Designing a Minibinder Against an ArnR1-like Winged Helix Protein

The target was an ArnR1-like winged helix-turn-helix domain-containing protein from Vibrionales, possibly represented here by just one of its domains. Its site lay mostly on helices and loops, where hydrophobic side chains sat beside polar and acidic ones.

Target sequence: MNRISKVQKEILLRLINGVFNGIQRVKSTHLNAAVNRKLGKTIHPNNFRTSCETLAERGLIVRTKEDFDWHINLTPEGFDKASEWLELVDSSL

Starting binder, 85 residues long: KKYILFEIPIDGQTMRFLVEEDGGSSSPSLKVIFQNGNNPFYALQREQAIKKAEEILKELEKKPDTEKVREAKKKIKKILEILKQ

In silico complex, binder last:
């Protein structure tokens, strides 16, 4: 029902990694390139856009048009989802 | 890389700290993501994260001693222990 595709998962992972490096918003084209590098393949821009639109409809990212380019950033819910795939150390005491 | 995620529900919102345990090879000075409620994500250096956590602890100490406040203080103190190693 609310399944996350491999492309969508990698989008969220690249975004949370970007935040660690001080990059909160990224151009869609740069994100597509980063995802392509991680997956070892070229995702057609139309398919990439569709994946981003689906994530946005689910409230996991925000797409903002600025200066003729789309920019993408995580929402808090998208952050929580991406963190599920990180190697987490148990913090409970 | 390993991470520690703290989710701290307080005042009807969730405060988040995501701490990178190994410091990361691409940006060793950026070790913490801080986020609260619907506010933006902030990438904090170690010293900035310590100051933020200390500020939060002081504000929590002004609040009534409820279970949620006690749990929040405990988590903030743990974050401080990790950051001050």
């Amino acid at each position: 029902m609310n399944r996350i595709s491999k492309v969508q998962k990698e989008i969220l992972l690249r975004l949370i990694n970007g935040v660690f490096n001080g990059i909160q918003r990224v151009k869609s084209t740069h994100l597509n390139a980063a995802v392509n590098r991680k997956l070892g393949k070229t995702i057609h821009p139309n398919n990439f856009r569709t994946s981003c639109e689906t994530l946005a409809e689910r409230g996991l990212i925000v797409r903002t048009k600025e200066d003729f380019d789309w920019h993408i950033n995580l929402t808090p819910e998208g952050f929580d989802k991406a963190s599920e795939w990180l190697e987490l150390v148990d913090s409970s005491l | 890389k390993k991470y520690i995620l703290f989710e701290i529900p307080i005042d009807g919102q969730t405060m988040r700290f995501l701490v990178e345990e190994d410091g990361g090879s691409s940006s060793p000075s950026l070790k913490v993501i801080f986020q609260n409620g619907n506010n933006p994500f902030y990438a904090l250096q170690r010293e900035q994260a310590i100051k933020k956590a200390e500020e939060i602890l002081k504000e929590l100490e002004k609040k009534p001693d409820t279970e949620k406040v006690r749990e929040a203080k405990k988590k903030i103190k743990k974050i401080l222990e990790i950051l001050k190693q």

All structures and binding effects described here were computed, not measured.

The starting binder met the target mainly through three strands and a loop. Its Tyr3 formed backbone hydrogen bonds with target Glu87 and Val89, and its Arg16 made a salt bridge with target Asp80. Binder Leu18, Ile33 and Phe41 together covered a patch around target Val19, Phe20 and Phe79. In each round, a script made changes to the parent, meaning the best design so far, and the variant was compared with that parent.

Round 1 tried Lys1→Gln at the binder's N-terminus, where the lysine only grazed target Glu87. The change was predicted to impair binding severely and was dropped. No reliable bound arrangement emerged, and so faint a contact did not explain so large an effect.

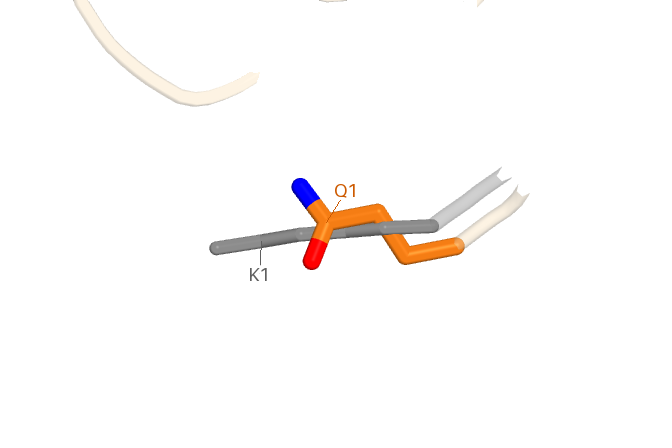
Binder Lys1→Gln, with the old side chain in gray and the new in orange; target residues, blue in other close-ups, are too distant to appear. Throughout, dashed lines are the polar contacts of just the one model drawn; the text goes by what most predictions agree on, which may be fewer bonds.

Round 2 combined Phe41→Ala/Lys78→Glu. The binder's loop residue Phe41 lay against target Val19, Leu74, Thr75 and Phe79, with a backbone hydrogen bond to Gln24, while Lys78 on its second helix touched target Leu93. The pair was predicted to impair binding, so the parent stayed. The variant's placement was uncertain. Removing the ring plausibly cost hydrophobic contact, though the charge reversal may also have mattered.

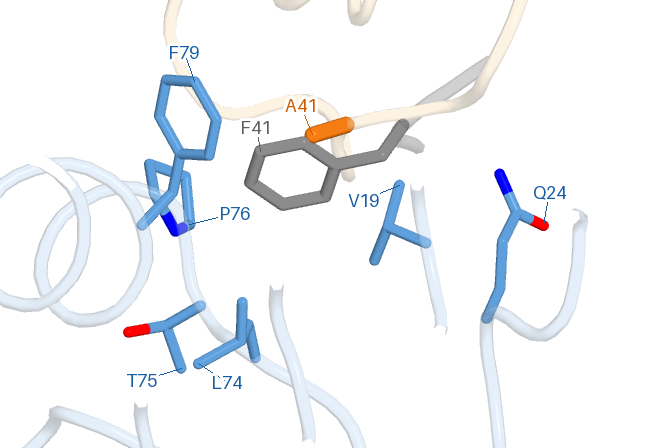
Binder Phe41→Ala among target Val19, Gln24, Leu74, Thr75, Pro76 and Phe79.

Round 3 made Phe41→Tyr alone, adding a hydroxyl to the ring that rested on target Val19 and Phe79. This was predicted to impair binding greatly and was discarded. There was no dependable complex to inspect, but the largely nonpolar surroundings may have offered the hydroxyl neither room nor a hydrogen-bond partner.

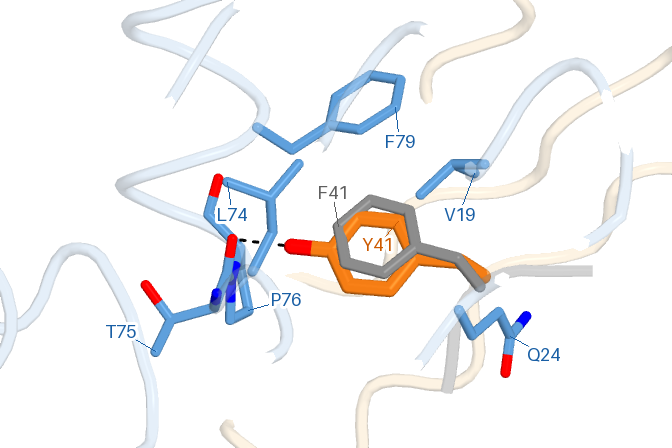
Binder Phe41→Tyr with target Val19, Gln24, Leu74, Thr75, Pro76 and Phe79.

Round 4 introduced Leu5→Lys on the binder's first strand, where the leucine had only brushed target Phe79, Ser83, Leu88 and Ser91. The change was predicted to improve binding, and the variant became the parent. Lys5 formed a salt bridge with target Asp80 and both leaned on and hydrogen-bonded to target Ser83. A long, positively charged side chain apparently reached polar partners that leucine could not use.

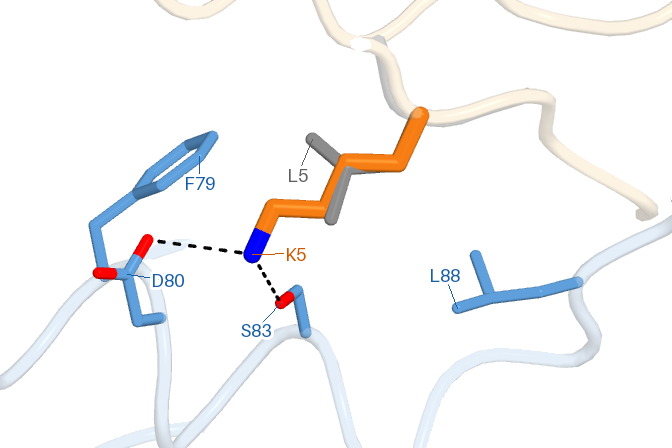
Binder Leu5→Lys beside target Phe79, Asp80, Ser83 and Leu88.

Round 5 paired Glu7→Asn/Ile33→Tyr. Binder Glu7, on the first strand, sat near the like charge of target Asp80, and Ile33, on the third, pressed against target Val19, Phe20 and Phe79. Together they were predicted to impair binding sharply and were not kept. The binder could not be placed reliably. Crowding by tyrosine may have outweighed any relief of charge repulsion, but the effects were not separated.

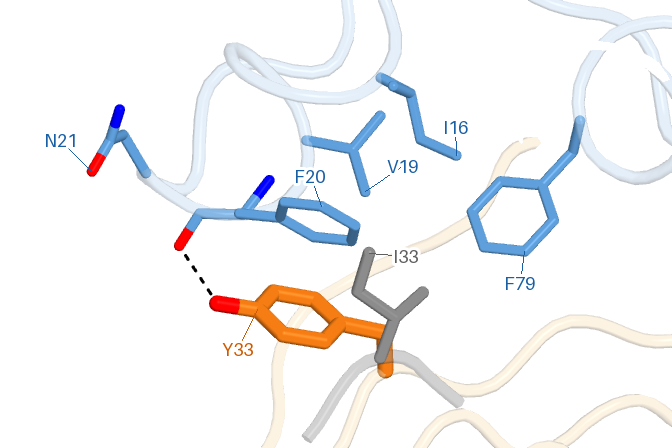
Binder Ile33→Tyr facing target Ile16, Val19, Phe20, Asn21 and Phe79.

Round 6 tested Lys2→Tyr/Tyr3→Leu on the first strand. Binder Lys2 touched target Glu87 and Val89, while Tyr3 paired with their backbone and laid its ring on target Phe20 and Leu86. The changes were predicted to impair binding heavily, leaving the parent in place. No clear binding mode remained. Leucine could in principle make the same backbone bonds, so altered side-chain packing was a likelier cause.

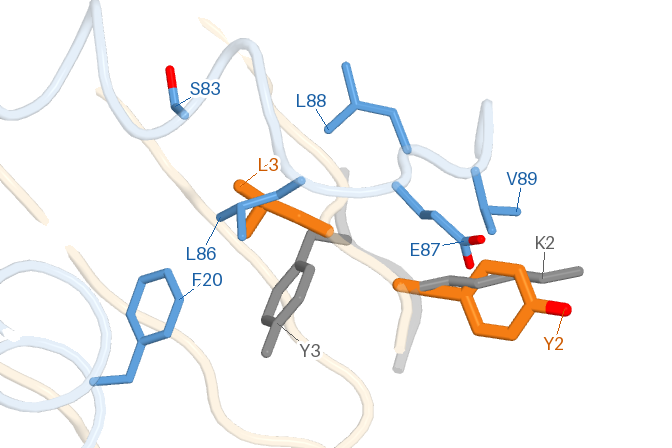
Binder Lys2→Tyr/Tyr3→Leu near target Phe20, Leu86, Glu87 and Val89.

Round 7 brought Lys5→Asn/Phe6→Trp to the same strand. Binder Lys5 engaged target Asp80 and Ser83, whereas Phe6 had no consistent contact in this parent. Predicted to impair binding severely, the pair was dropped. The geometry was unresolved, but the shorter, neutral asparagine could not keep the salt bridge, which probably contributed.

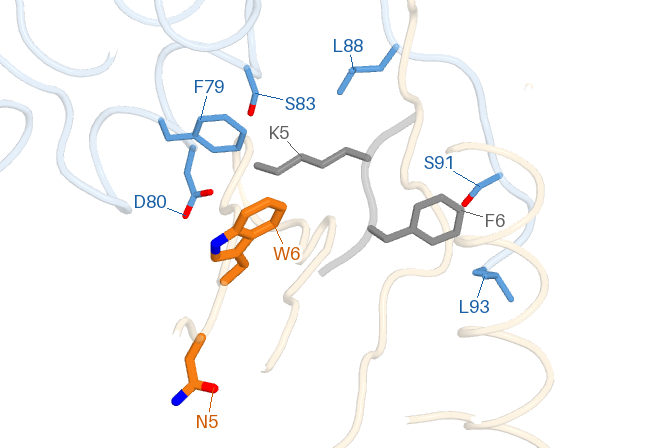
Binder Lys5→Asn/Phe6→Trp overlaid on the parent's pose, near target Phe79, Asp80, Ser83 and Ser91.

Round 8 made Phe6→Thr/Lys31→Tyr. Binder Phe6 still lacked a regular partner, while Lys31 on the third strand lay on target Phe20 and hydrogen-bonded to target Asn21. This combination was predicted to impair binding greatly and was set aside. It gave no trustworthy complex. Losing the lysine's hydrogen bond was one possible cause, and disturbing the binder's own fold was another.

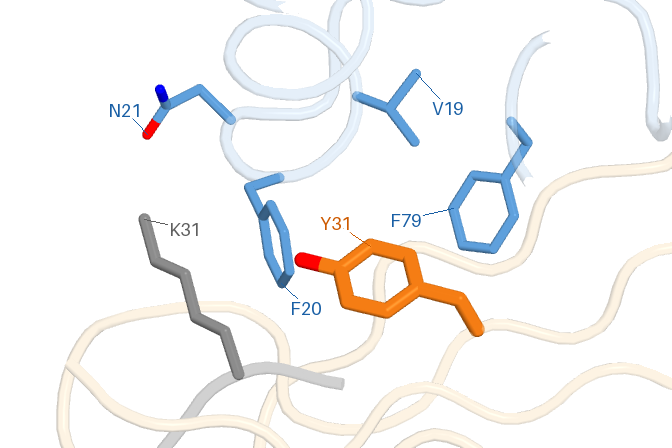
Binder Lys31→Tyr superimposed on the parent's pose, with target Val19, Phe20, Asn21 and Phe79.

Round 9 combined Lys1→Gln/Glu20→Lys. Binder Lys1 grazed target Glu87, and Glu20 on the second strand had no stable contact in this parent. The pair was predicted to improve binding, and both changes were carried forward. Gln1 remained marginal, while Lys20 now lay against target Phe20. Lysine's long chain and positive charge suit an aromatic neighbor, which could explain the gain. However, Glu20→Lys was never tested alone, and Lys1→Gln had fared poorly in a different parent, so the credit could not be assigned.

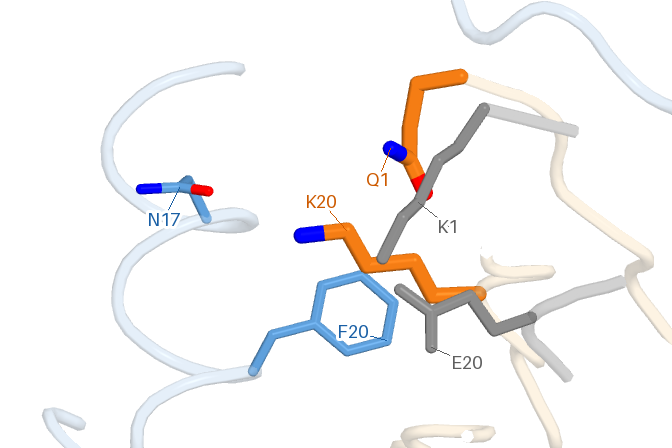
Binder Lys1→Gln/Glu20→Lys with target Asn17 and Phe20.

Round 10 tried Ile33→Trp by itself, at the third-strand position touching target Val19, Phe20 and Phe79. It was predicted to impair binding strongly and was rejected. Although the bound arrangement was uncertain, the simplest inference was that a bulky indole did not fit where the compact, branched isoleucine had.

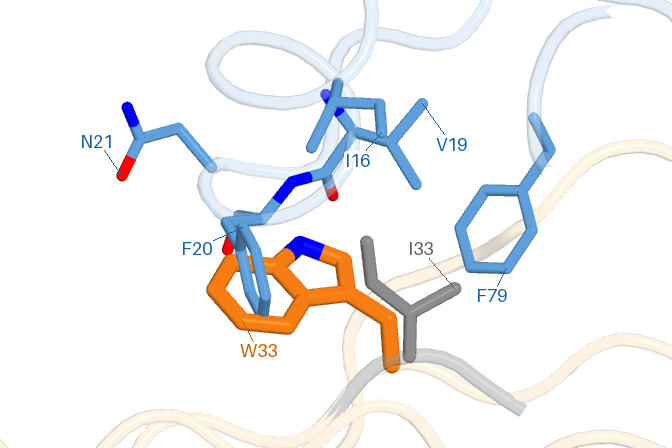
Binder Ile33→Trp laid over the parent's pose, among target Ile16, Val19, Phe20, Asn21 and Phe79.

Round 11 introduced Ile33→Arg/Phe41→Pro, replacing binder residues that shared target Val19 and Phe79. The changes were predicted to impair binding by a wide margin, and the parent stood. No convincing placement was found. Arginine would bring charge into a hydrophobic patch, and proline would remove the aromatic ring and constrain the loop, so either could have been responsible.

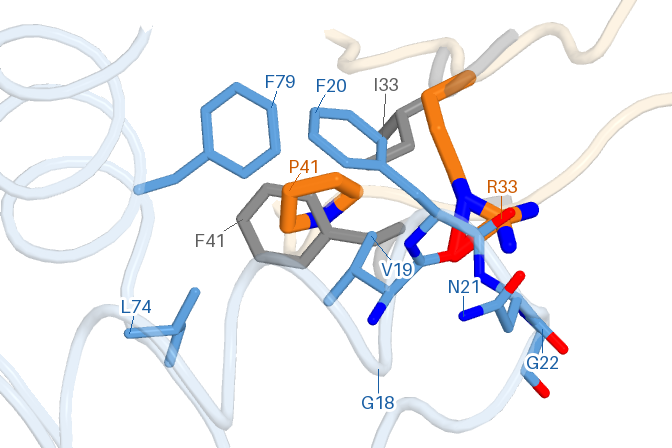
Binder Ile33→Arg/Phe41→Pro near target Val19, Phe20, Leu74 and Phe79.

Round 12 tested Lys20→Ile/Val32→Glu. Binder Lys20 rested on target Phe20, which Val32 on the third strand scarcely reached. The pair was predicted to impair binding severely and was not retained. The complex was poorly defined. Isoleucine lacked lysine's reach and charge, and glutamate may have unsettled a strand better suited to valine.

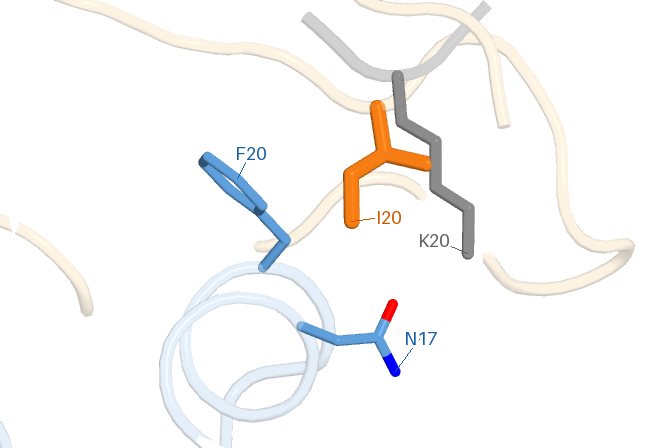
Binder Lys20→Ile beside target Asn17 and Phe20.

Round 13 made Ile10→Leu/Leu30→Tyr on the binder's first and third strands, where neither residue had a persistent target contact. The changes were predicted to improve binding and gave the new parent. Neither replacement engaged the target consistently either, so the contacts did not explain the gain. An effect on the binder's own packing was possible.

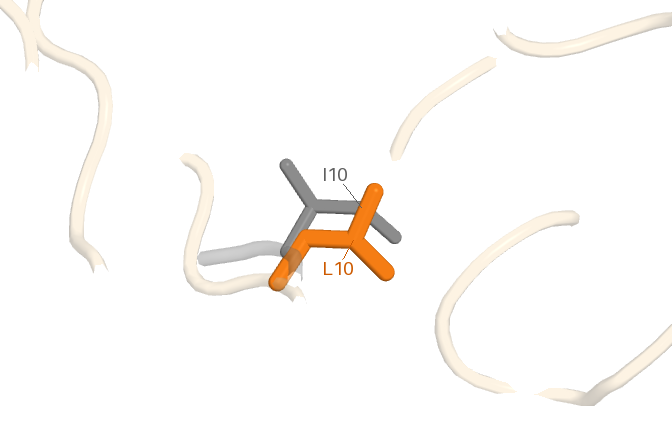
Binder Ile10→Leu, with no target residue near enough to be shown.

Round 14 combined Lys31→Phe/Ile33→Leu on the third strand. Binder Lys31 contacted target Phe20 and Asn21, and Ile33 met target Val19, Phe20 and Phe79. This was predicted to impair binding greatly and was dropped. Neither new residue held a stable contact, and binder Lys20 and Gln35 lost target Phe20 and Pro76, respectively. Instead, binder Asn38 met target Val62 and binder Lys78 met target Leu93, suggesting that the binder had shifted away from the hydrophobic patch.

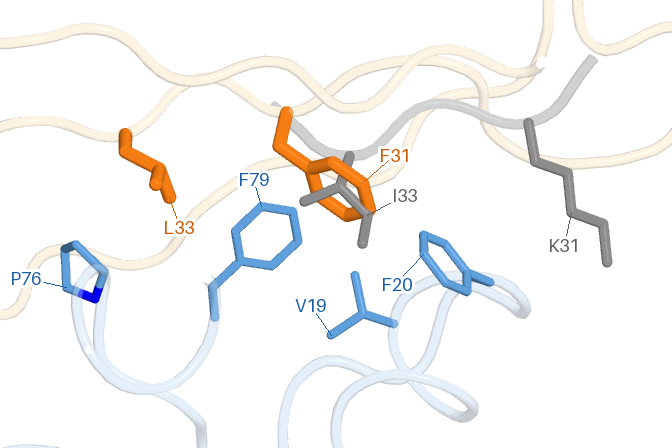
Binder Lys31→Phe/Ile33→Leu, with the parent overlaid on the variant's pose, and target Val19, Phe20, Pro76 and Phe79.

Round 15 tried Phe41→Asp/Ala43→Ile. Binder Phe41 by now touched target Pro76 as well as its original partners, while Ala43 on the fourth strand skimmed target Val19, Phe20 and Gly22. The parent was kept, as the pair was predicted to impair binding sharply. No reliable structure resulted. Burying aspartate among nonpolar groups was probably costly, and isoleucine may have added crowding.

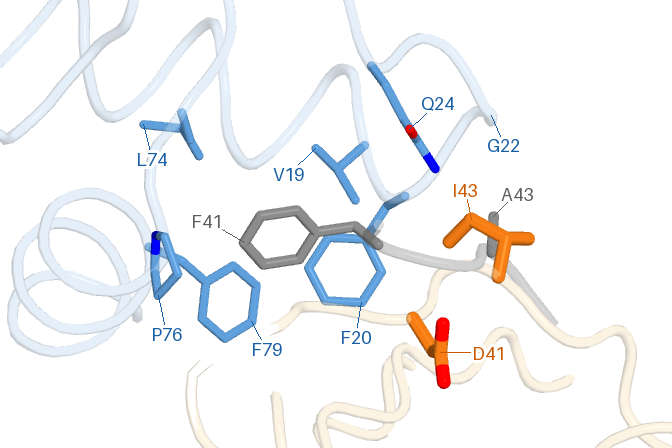
Binder Phe41→Asp/Ala43→Ile near target Val19, Phe20, Gly22, Leu74, Pro76 and Phe79.

Round 16 paired Lys20→Leu/Phe41→Met, replacing the binder's lysine on target Phe20 and its loop ring on target Val19, Leu74, Thr75, Pro76 and Phe79. These changes were predicted to impair binding heavily and were discarded. The binder's position was left in doubt. Hydrophobic character alone seemed insufficient at one or both sites.

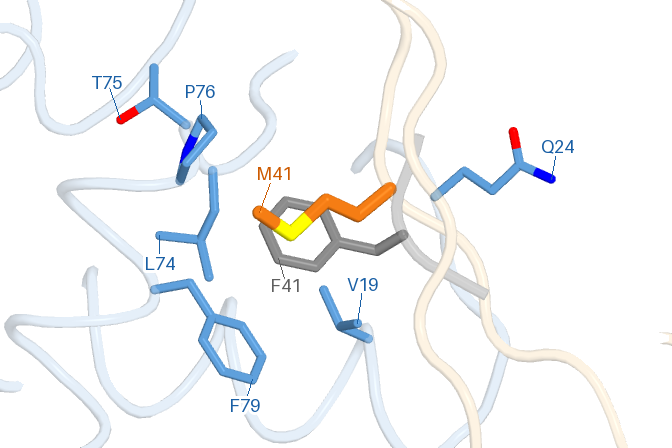
Binder Phe41→Met among target Val19, Gln24, Leu74, Thr75, Pro76 and Phe79.

Round 17 made Lys20→Met/Ile33→Leu. Both binder residues touched target Phe20, and Ile33 also reached target Val19 and Phe79. The pair was predicted to impair binding severely, and the parent remained. No well-defined complex emerged. The changes roughly preserved size, so the lost charge at 20 or the altered branching at 33 may have mattered.

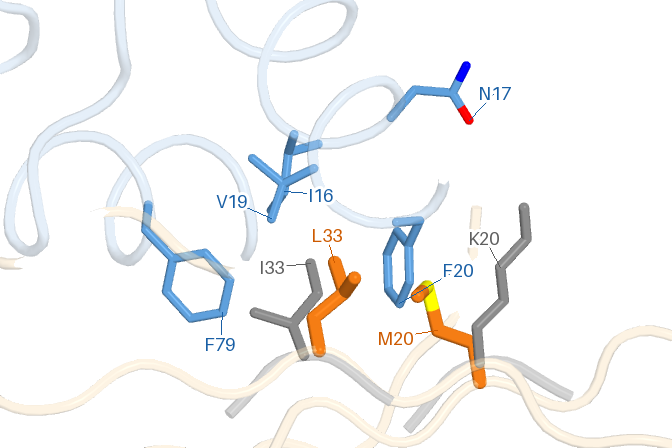
Binder Lys20→Met/Ile33→Leu placed on the parent's pose, with target Ile16, Asn17, Val19, Phe20 and Phe79.

The best design overall came from round 13 and carried Lys1→Gln/Leu5→Lys/Ile10→Leu/Glu20→Lys/Leu30→Tyr. Together these changes were predicted to improve binding greatly over the start, and the interface was modelled with confidence.

Final binder sequence: QKYIKFEIPLDGQTMRFLVKEDGGSSSPSYKVIFQNGNNPFYALQREQAIKKAEEILKELEKKPDTEKVREAKKKIKKILEILKQ

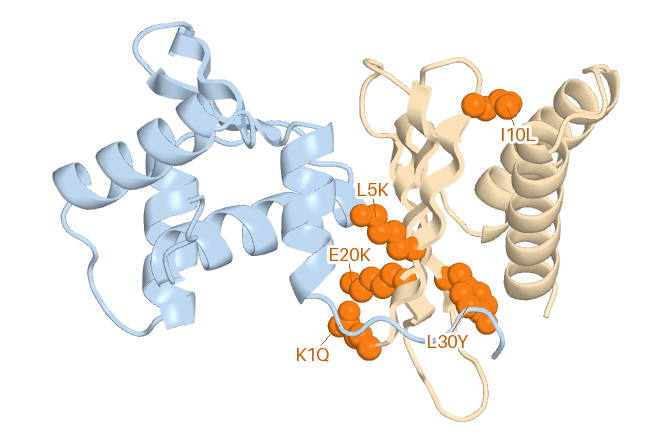
The whole final complex, with the target in pale blue, the binder in pale orange and side chains that differ from the start as orange spheres.

The predictions favored a binder that fitted closely over target Val19, Phe20 and Phe79, using hydrophobic Leu18, compact and branched Ile33, and the plain aromatic ring of Phe41. Beside this patch, binder Tyr3 supplied ring packing and backbone pairing with target Glu87 and Val89. Long, positive side chains suited the rim: binder Lys5 and Arg16 at target Asp80, binder Lys20 and Lys31 on target Phe20, and Lys31 also at target Asn21. Of these, only Lys5 was supported by a change made alone.

The clearest things to avoid at the predicted interface were tryptophan at binder position 33 and tyrosine at 41. Every other replacement tried at those positions was also disfavored, as was removing Tyr3 or the lysines at 5, 20 and 31, although that evidence came from paired changes.